Client: The target is a DUF3024 domain-containing protein from Vibrio.

Target sequence: MGLVSLLQKQIESRARAICEQRNRSLPAELGKATYEVTDNGVLFIKQHFLLDSTHCDYMLPVAKVQWDDERSAWLLSMPDESKEERWLPYPYLAQSHDLTAIMREVDKDPKSVFWDD

Starting minibinder: NSSAGFEIEARPAELIASNPRARLFEVPVILRNNGRERRLHVLAQYRLDPATGEWTFVEAIFPRLGRIVPDPEERKRLKERILRRVAAEVAKLL

In silico complex, binder last:
Amino acid sequence: MGLVSLLQKQIESRARAICEQRNRSLPAELGKATYEVTDNGVLFIKQHFLLDSTHCDYMLPVAKVQWDDERSAWLLSMPDESKEERWLPYPYLAQSHDLTAIMREVDKDPKSVFWDD
Amino acid sequence: NSSAGFEIEARPAELIASNPRARLFEVPVILRNNGRERRLHVLAQYRLDPATGEWTFVEAIFPRLGRIVPDPEERKRLKERILRRVAAEVAKLL
């Protein structure tokens, strides 16, 4: 209970840092990085404001990071190619006990599958 | 693989959002290479040029194209080819 709460606080801090750094360093036309808190992790999202700066016209799901109690590991998922939102395991690092490795993979996006820059 | 290796089919555009100065179109696009099909929905923004009264292209989003073409330079060239087809479809609605 306290350990699970600490893990959730840790993942939220990492997600916030990734999104803030991207928003500081990348052009606005690449979209605004954000995340949503889930019961067991975070969902990374990119928001696009195409008509005006006050309304999000398009939300691109980026990555999902979830804690799995059964595996005692973080699971990293990528969106399906289809327009219907479906999640697939990220094949190059589908799970890890090391949250830093998971978050580095999301941040650096070495396979160009998450951020669509 | 090079952007020249893809066949590009744009499907009819749809106006999905607008205001007096901007229009957002969705254009379904099918990319074919070596018998494989990949689909994306390009979102293209157009703005009203107050000097000419014409709607002009501003920018577009190519969801998931990085998965199809990971190399940034090849992806850029493919975007340019896709945009020509997208522009033709949008023109039918302008």

Consultant: Every structure and outcome here is a computer prediction, with nothing measured in a lab.

Client: What do the binder replacements A17G, Q45K, E59L and R67F do?

Consultant: Initially A17 rests on target L51, Q45 and E59 on target L50, and loop residue R67 hydrogen-bonds to the target backbone at P79 and V113. Predicted binding is stronger, making this mutant the template for further replacements. F67 lies against target M78, P79, E81 and V113, K45 keeps glutamine's bond to the target L50 backbone, and L59 meets target E29. Removing an acid near that glutamate may help, though no replacement is isolated.

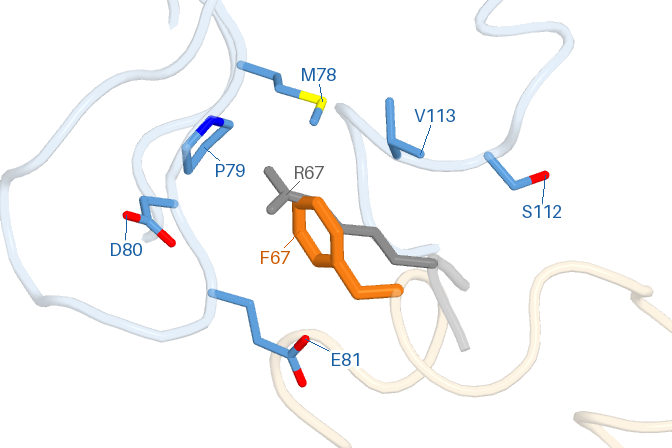
R67F beside target M78, P79, E81 and V113, with the old side chain gray, the new orange and target residues blue. Dashes in these pictures mark polar contacts in a single prediction; the description keeps to bonds found in a majority of the models.

Client: And S18E, A22N and R64G?

Consultant: Strand residues S18 and A22 graze target L51, while loop residue R64 contacts target L60 and P79 and hydrogen-bonds to P61 and D116. The mutant scores below the template. N22 bonds to the target L51 backbone, but G64 only brushes target L60, and the lost loop contacts probably outweigh the gain.

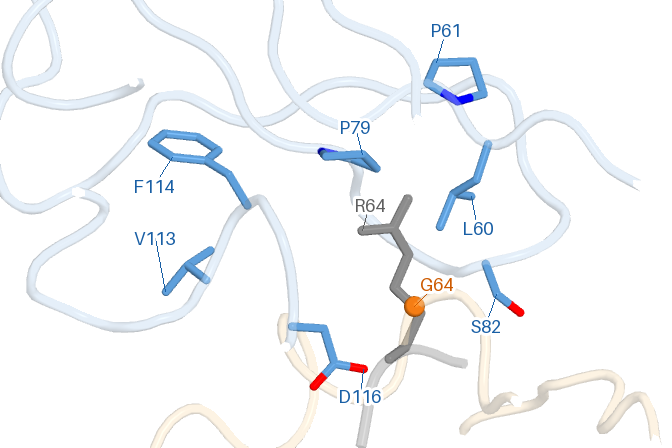
R64G near target L60, P61, P79 and D116.

Client: What about L24Q, L43R and L65K?

Consultant: On the strands, L24 and L43 cover target L50, D57 and Y58, and the L65 backbone bonds to target D116. Predicted binding is far weaker. No reliable complex emerges, plausibly because polar side chains cover the hydrophobic patch poorly.

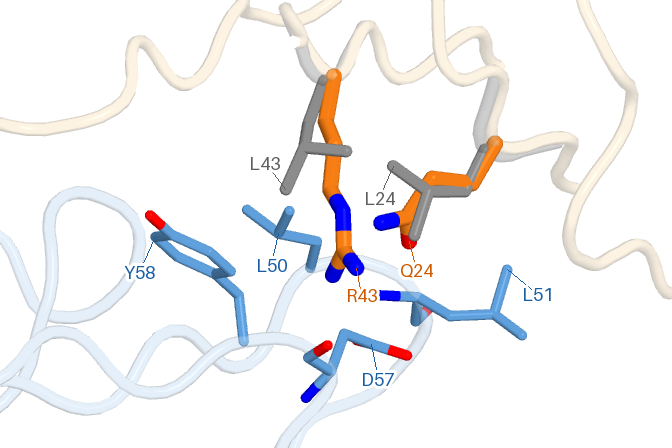
L24Q and L43R, overlaid on the template's pose, near target L50, D57 and Y58.

Client: How do N19D, L59M, R64L and F67W fare?

Consultant: N19 skims target L51 and D52, L59 meets target E29, and R64 and F67 share target P79. This is a poorer predicted binder. W67 reaches target Y90 and F114, but L64 lacks the hydrogen bonds to target P61 and D116, which the larger ring may not repay.

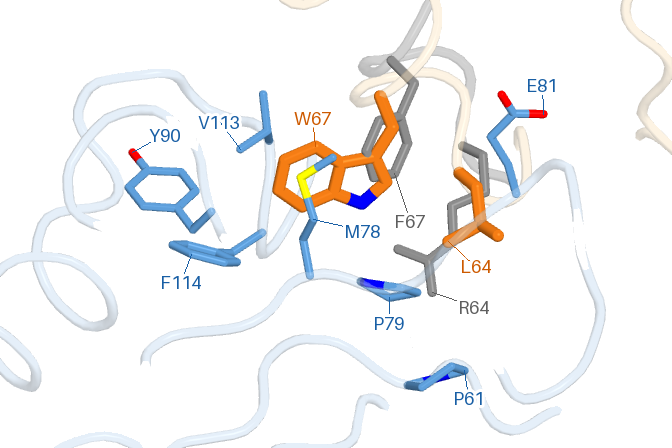
F67W and R64L among target P61, P79, Y90 and F114.

Client: Suppose we take L43F, I61V and P63R?

Consultant: L43 and I61 share target L50, with I61 also on target H48 and P63 on target Y58. The set is predicted to impair binding. V61 keeps its neighbours, but F43 loses target L50 and R63 makes only glancing contacts. Losing proline's rigidity may also loosen the loop.

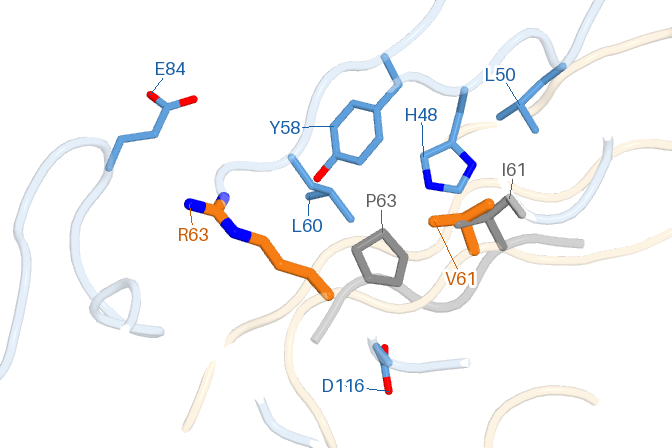
I61V and P63R near target H48, L50 and Y58.

Client: What happens with R23F and L65I?

Consultant: R23 lies at the fringe of target L51, and the L65 backbone bonds to target D116. The mutant scores above the template and takes its place. F23 and I65 only graze those same residues, so the contacts do not explain the gain.

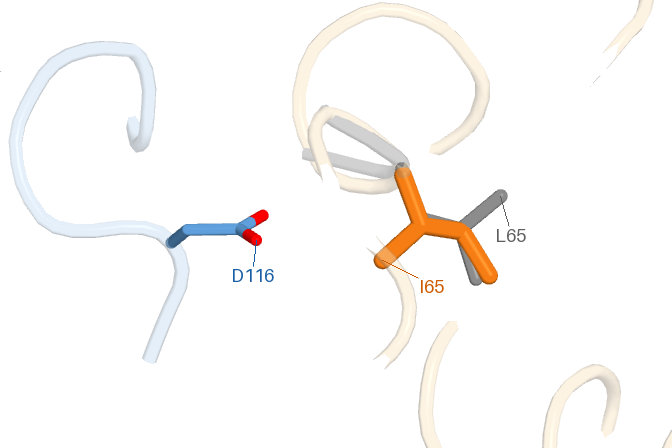
L65I beside target D116.

Client: And A22L, L43W and K45Y?

Consultant: A22 brushes target L51, L43 sits on target L50 and Y58, and K45 bonds to the target L50 backbone. Together these are predicted to be severely damaging. The binder has no dependable placement, suggesting that three bulkier side chains crowd this face of the sheet.

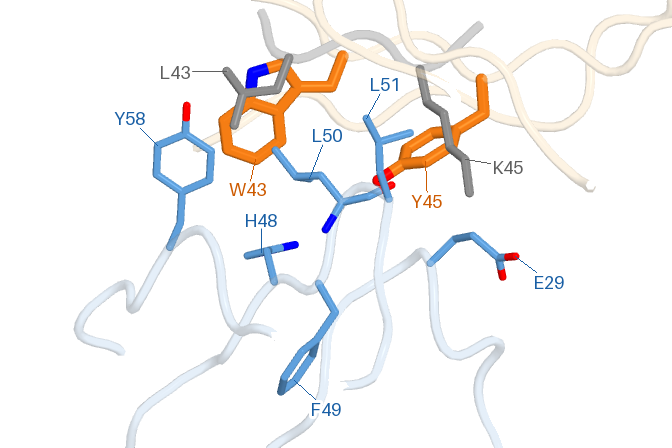
L43W and K45Y around target H48, L50, L51 and Y58.

Client: What of F23R, R38Y and G66S?

Consultant: F23 skims target L51, R38 forms a salt bridge with target E81, and G66 lightly meets target S112 and D116. The set is predicted to be tolerated, scoring about level, and the template stays. Y38 has no steady partner, while S66 hydrogen-bonds to target D116, so loss and gain may cancel.

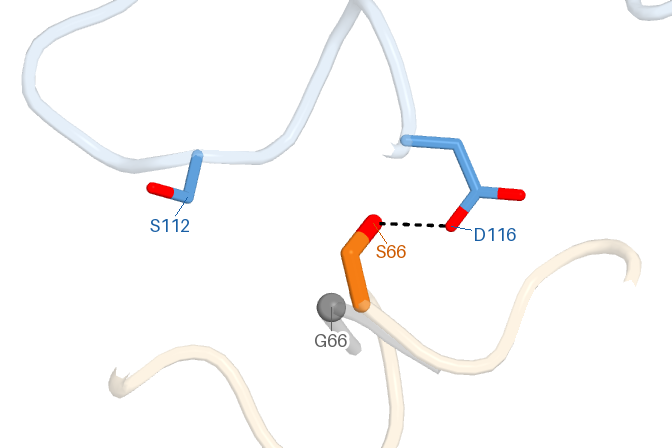
G66S beside target S112 and D116.

Client: How about F67P and I68A?

Consultant: In the loop, F67 leans on target E81 and V113, and I68 grazes E81. The mutant scores far below the template. The binder shifts, P67 retains only target E81, and A68 has no lasting contact. Smaller side chains and a constrained backbone probably spoil the loop's fit.

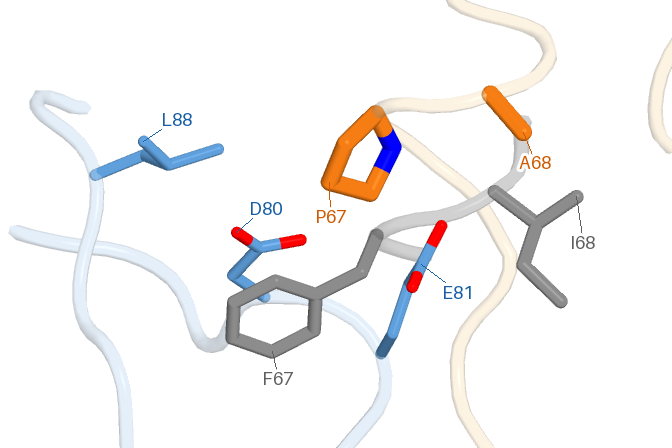
F67P and I68A near target D80, E81 and L88, with the template overlaid on the mutant's pose.

Client: What if G17A, K45Q and I65L restore starting residues?

Consultant: G17 and I65 lightly touch target L51 and D116 respectively, while K45 both rests on target L50 and bonds to its backbone. Predicted binding is weaker. Q45 keeps only the bond, and R64 loses target P61 and P79. At least one of the template's three residues seems useful, perhaps lysine for its long aliphatic stem.

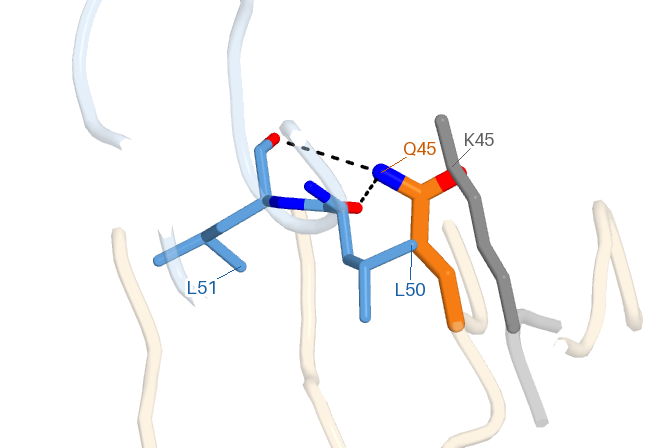
K45Q beside target L50 and L51.

Client: And L59H, P63Y and G66L?

Consultant: L59 contacts target E29, P63 target Y58, and G66 skirts target S112 and D116. This is a much poorer predicted binder, with no trustworthy arrangement. Exchanging proline and glycine for bulky residues may distort the loop.

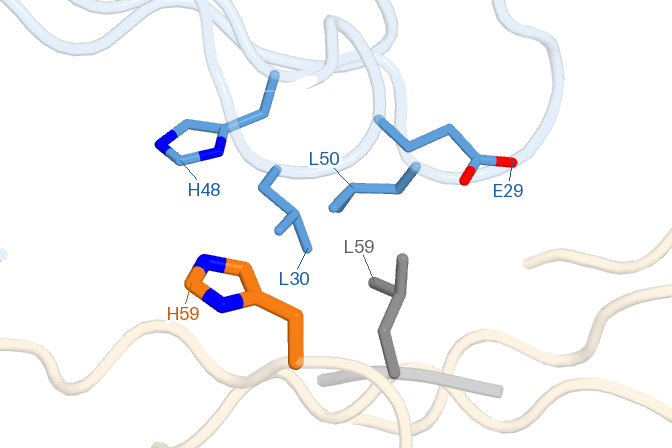
L59H near target E29, L30, H48 and L50.

Client: What comes of F23R, R64P and F67R?

Consultant: F23 brushes target L51, R64 engages target L60, P61, P79 and D116, and F67 lies on target E81 and V113. The combination is predicted to improve binding and becomes the template. The binder shifts, and P64 rests on target P79 and bonds backbone to backbone with E81. R67 forms a salt bridge with target E81 and contacts M78 and L88, while binder E26 and H41 pick up target K83. Mutants with glycine or leucine at 64 score lower, so proline may offer a particular loop shape, though it never appears without its companion replacements.

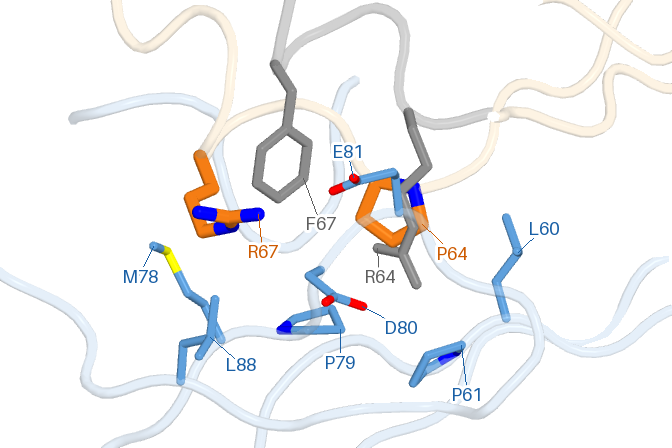
R64P and F67R among target M78, P79, E81 and L88.

Client: How do H41R and I68A compare?

Consultant: H41 now lies against target K83, and I68 against target E81. Predicted binding is much weaker. R41 leaves target K83, binder E26 loses its salt bridge there, and A68 scarcely reaches target E81. Repulsion between arginine and lysine is plausible, but I68A also occurs in an earlier steep decline, so either could be responsible.

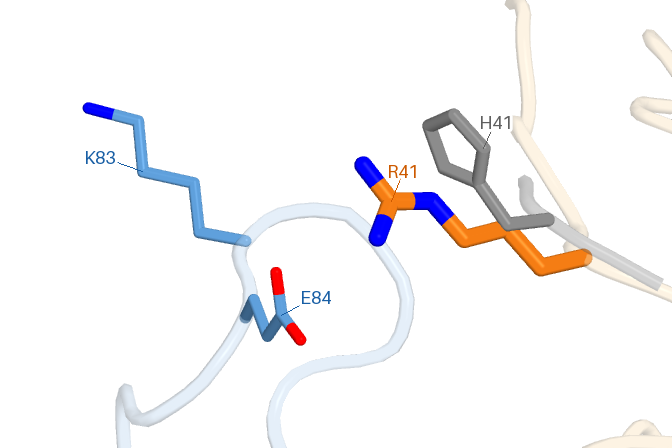
H41R beside target K83 and E84.

Client: And S18E, L40V and G66S?

Consultant: S18 grazes target L51, strand residue L40 contacts target E81, and G66 has no steady partner. This is a better predicted binder, and all three replacements carry forward. E18 and V40 keep similar contacts, while S66 settles on target V113. That added contact may help, although G66S belongs to a neutral mutant before the binder shifts.

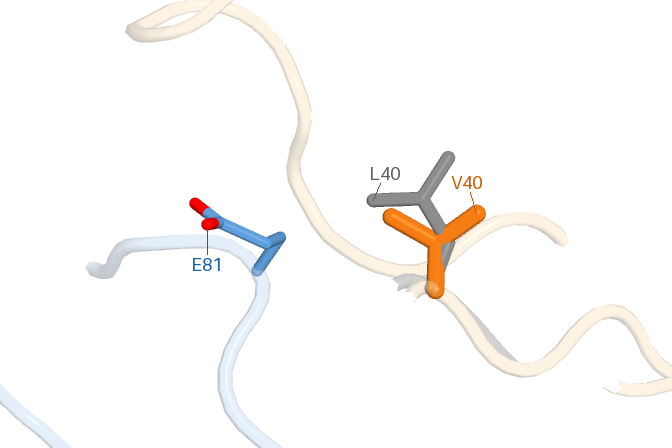
L40V beside target E81.

Client: What about H41Y, I61D and P63V?

Consultant: H41 meets target K83, P63 target E81, and I61 nestles among target H48, L50, Y58 and L60. The set is predicted to impair binding greatly, leaving no credible complex. Burying aspartate's charge in that largely nonpolar patch is a likely cause.

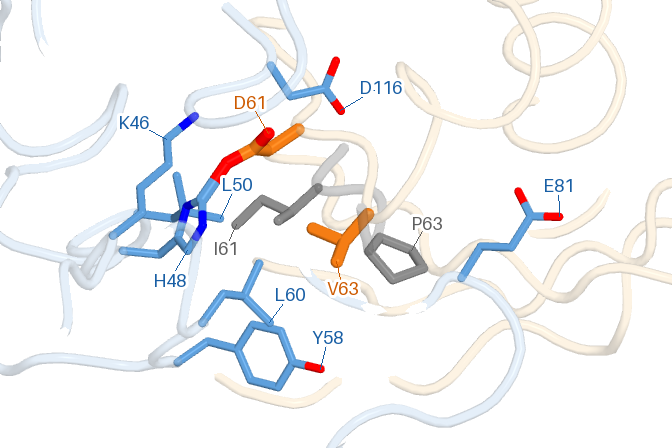
I61D and P63V among target H48, L50, Y58, L60 and E81.

Client: And P64H, S66W and P72S?

Consultant: P64 holds target P79 and E81, S66 touches target V113, and helix residue P72 rests on target S112. The mutant scores far below the template and cannot be placed reliably. Losing two prolines while adding bulk may disrupt the loop and adjoining helix.

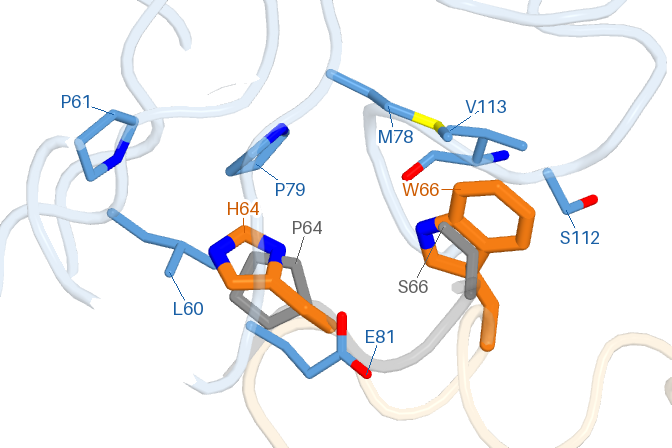
P64H and S66W near target P79, E81, S112 and V113.

Client: Which design is best overall?

Consultant: The template that gains S18E, L40V and G66S scores far above the start, with a confidently predicted interface. It also carries A17G, Q45K, E59L, R64P and L65I.

Its sequence: NSSAGFEIEARPAELIGENPRARLFEVPVILRNNGRERRVHVLAKYRLDPATGEWTFVLAIFPPISRIVPDPEERKRLKERILRRVAAEVAKLL

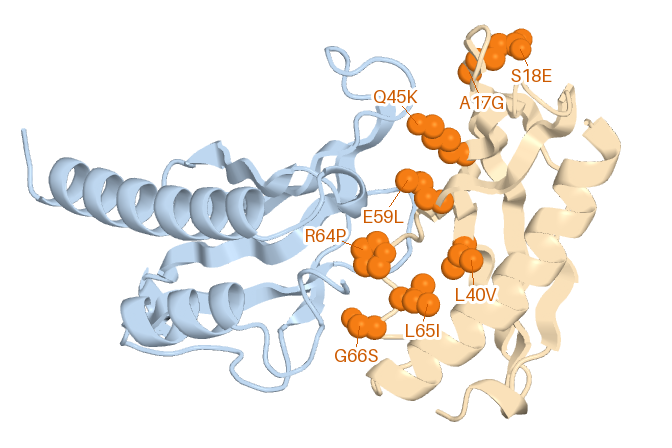
The whole final complex, with the target pale blue, the binder pale orange and side chains that differ from the start as orange spheres.

Client: What does this target want from a binder?

Consultant: The predictions favor medium-sized hydrophobic side chains, binder L24, L43 and I61, over the patch around target L50 and Y58. Beside them, binder N19 and K45 hydrogen-bond to the target backbone at L51 and L50.

They also favor a compact loop, with P63 and P64 against the target's P79 to E81 stretch and a small S66 on target V113. Target E81 takes salt bridges from binder R38 and R67 and nonpolar contact from V40 and I68. Binder E26 and H41 engage target K83, while the helix's R75 and K79 pair with target D116.

Because replacements come in groups, individual preferences remain inferences. The predictions argue against charged or much larger residues on the hydrophobic face, bulky ones at binder 63, 64 and 66, and trimming I68 to alanine.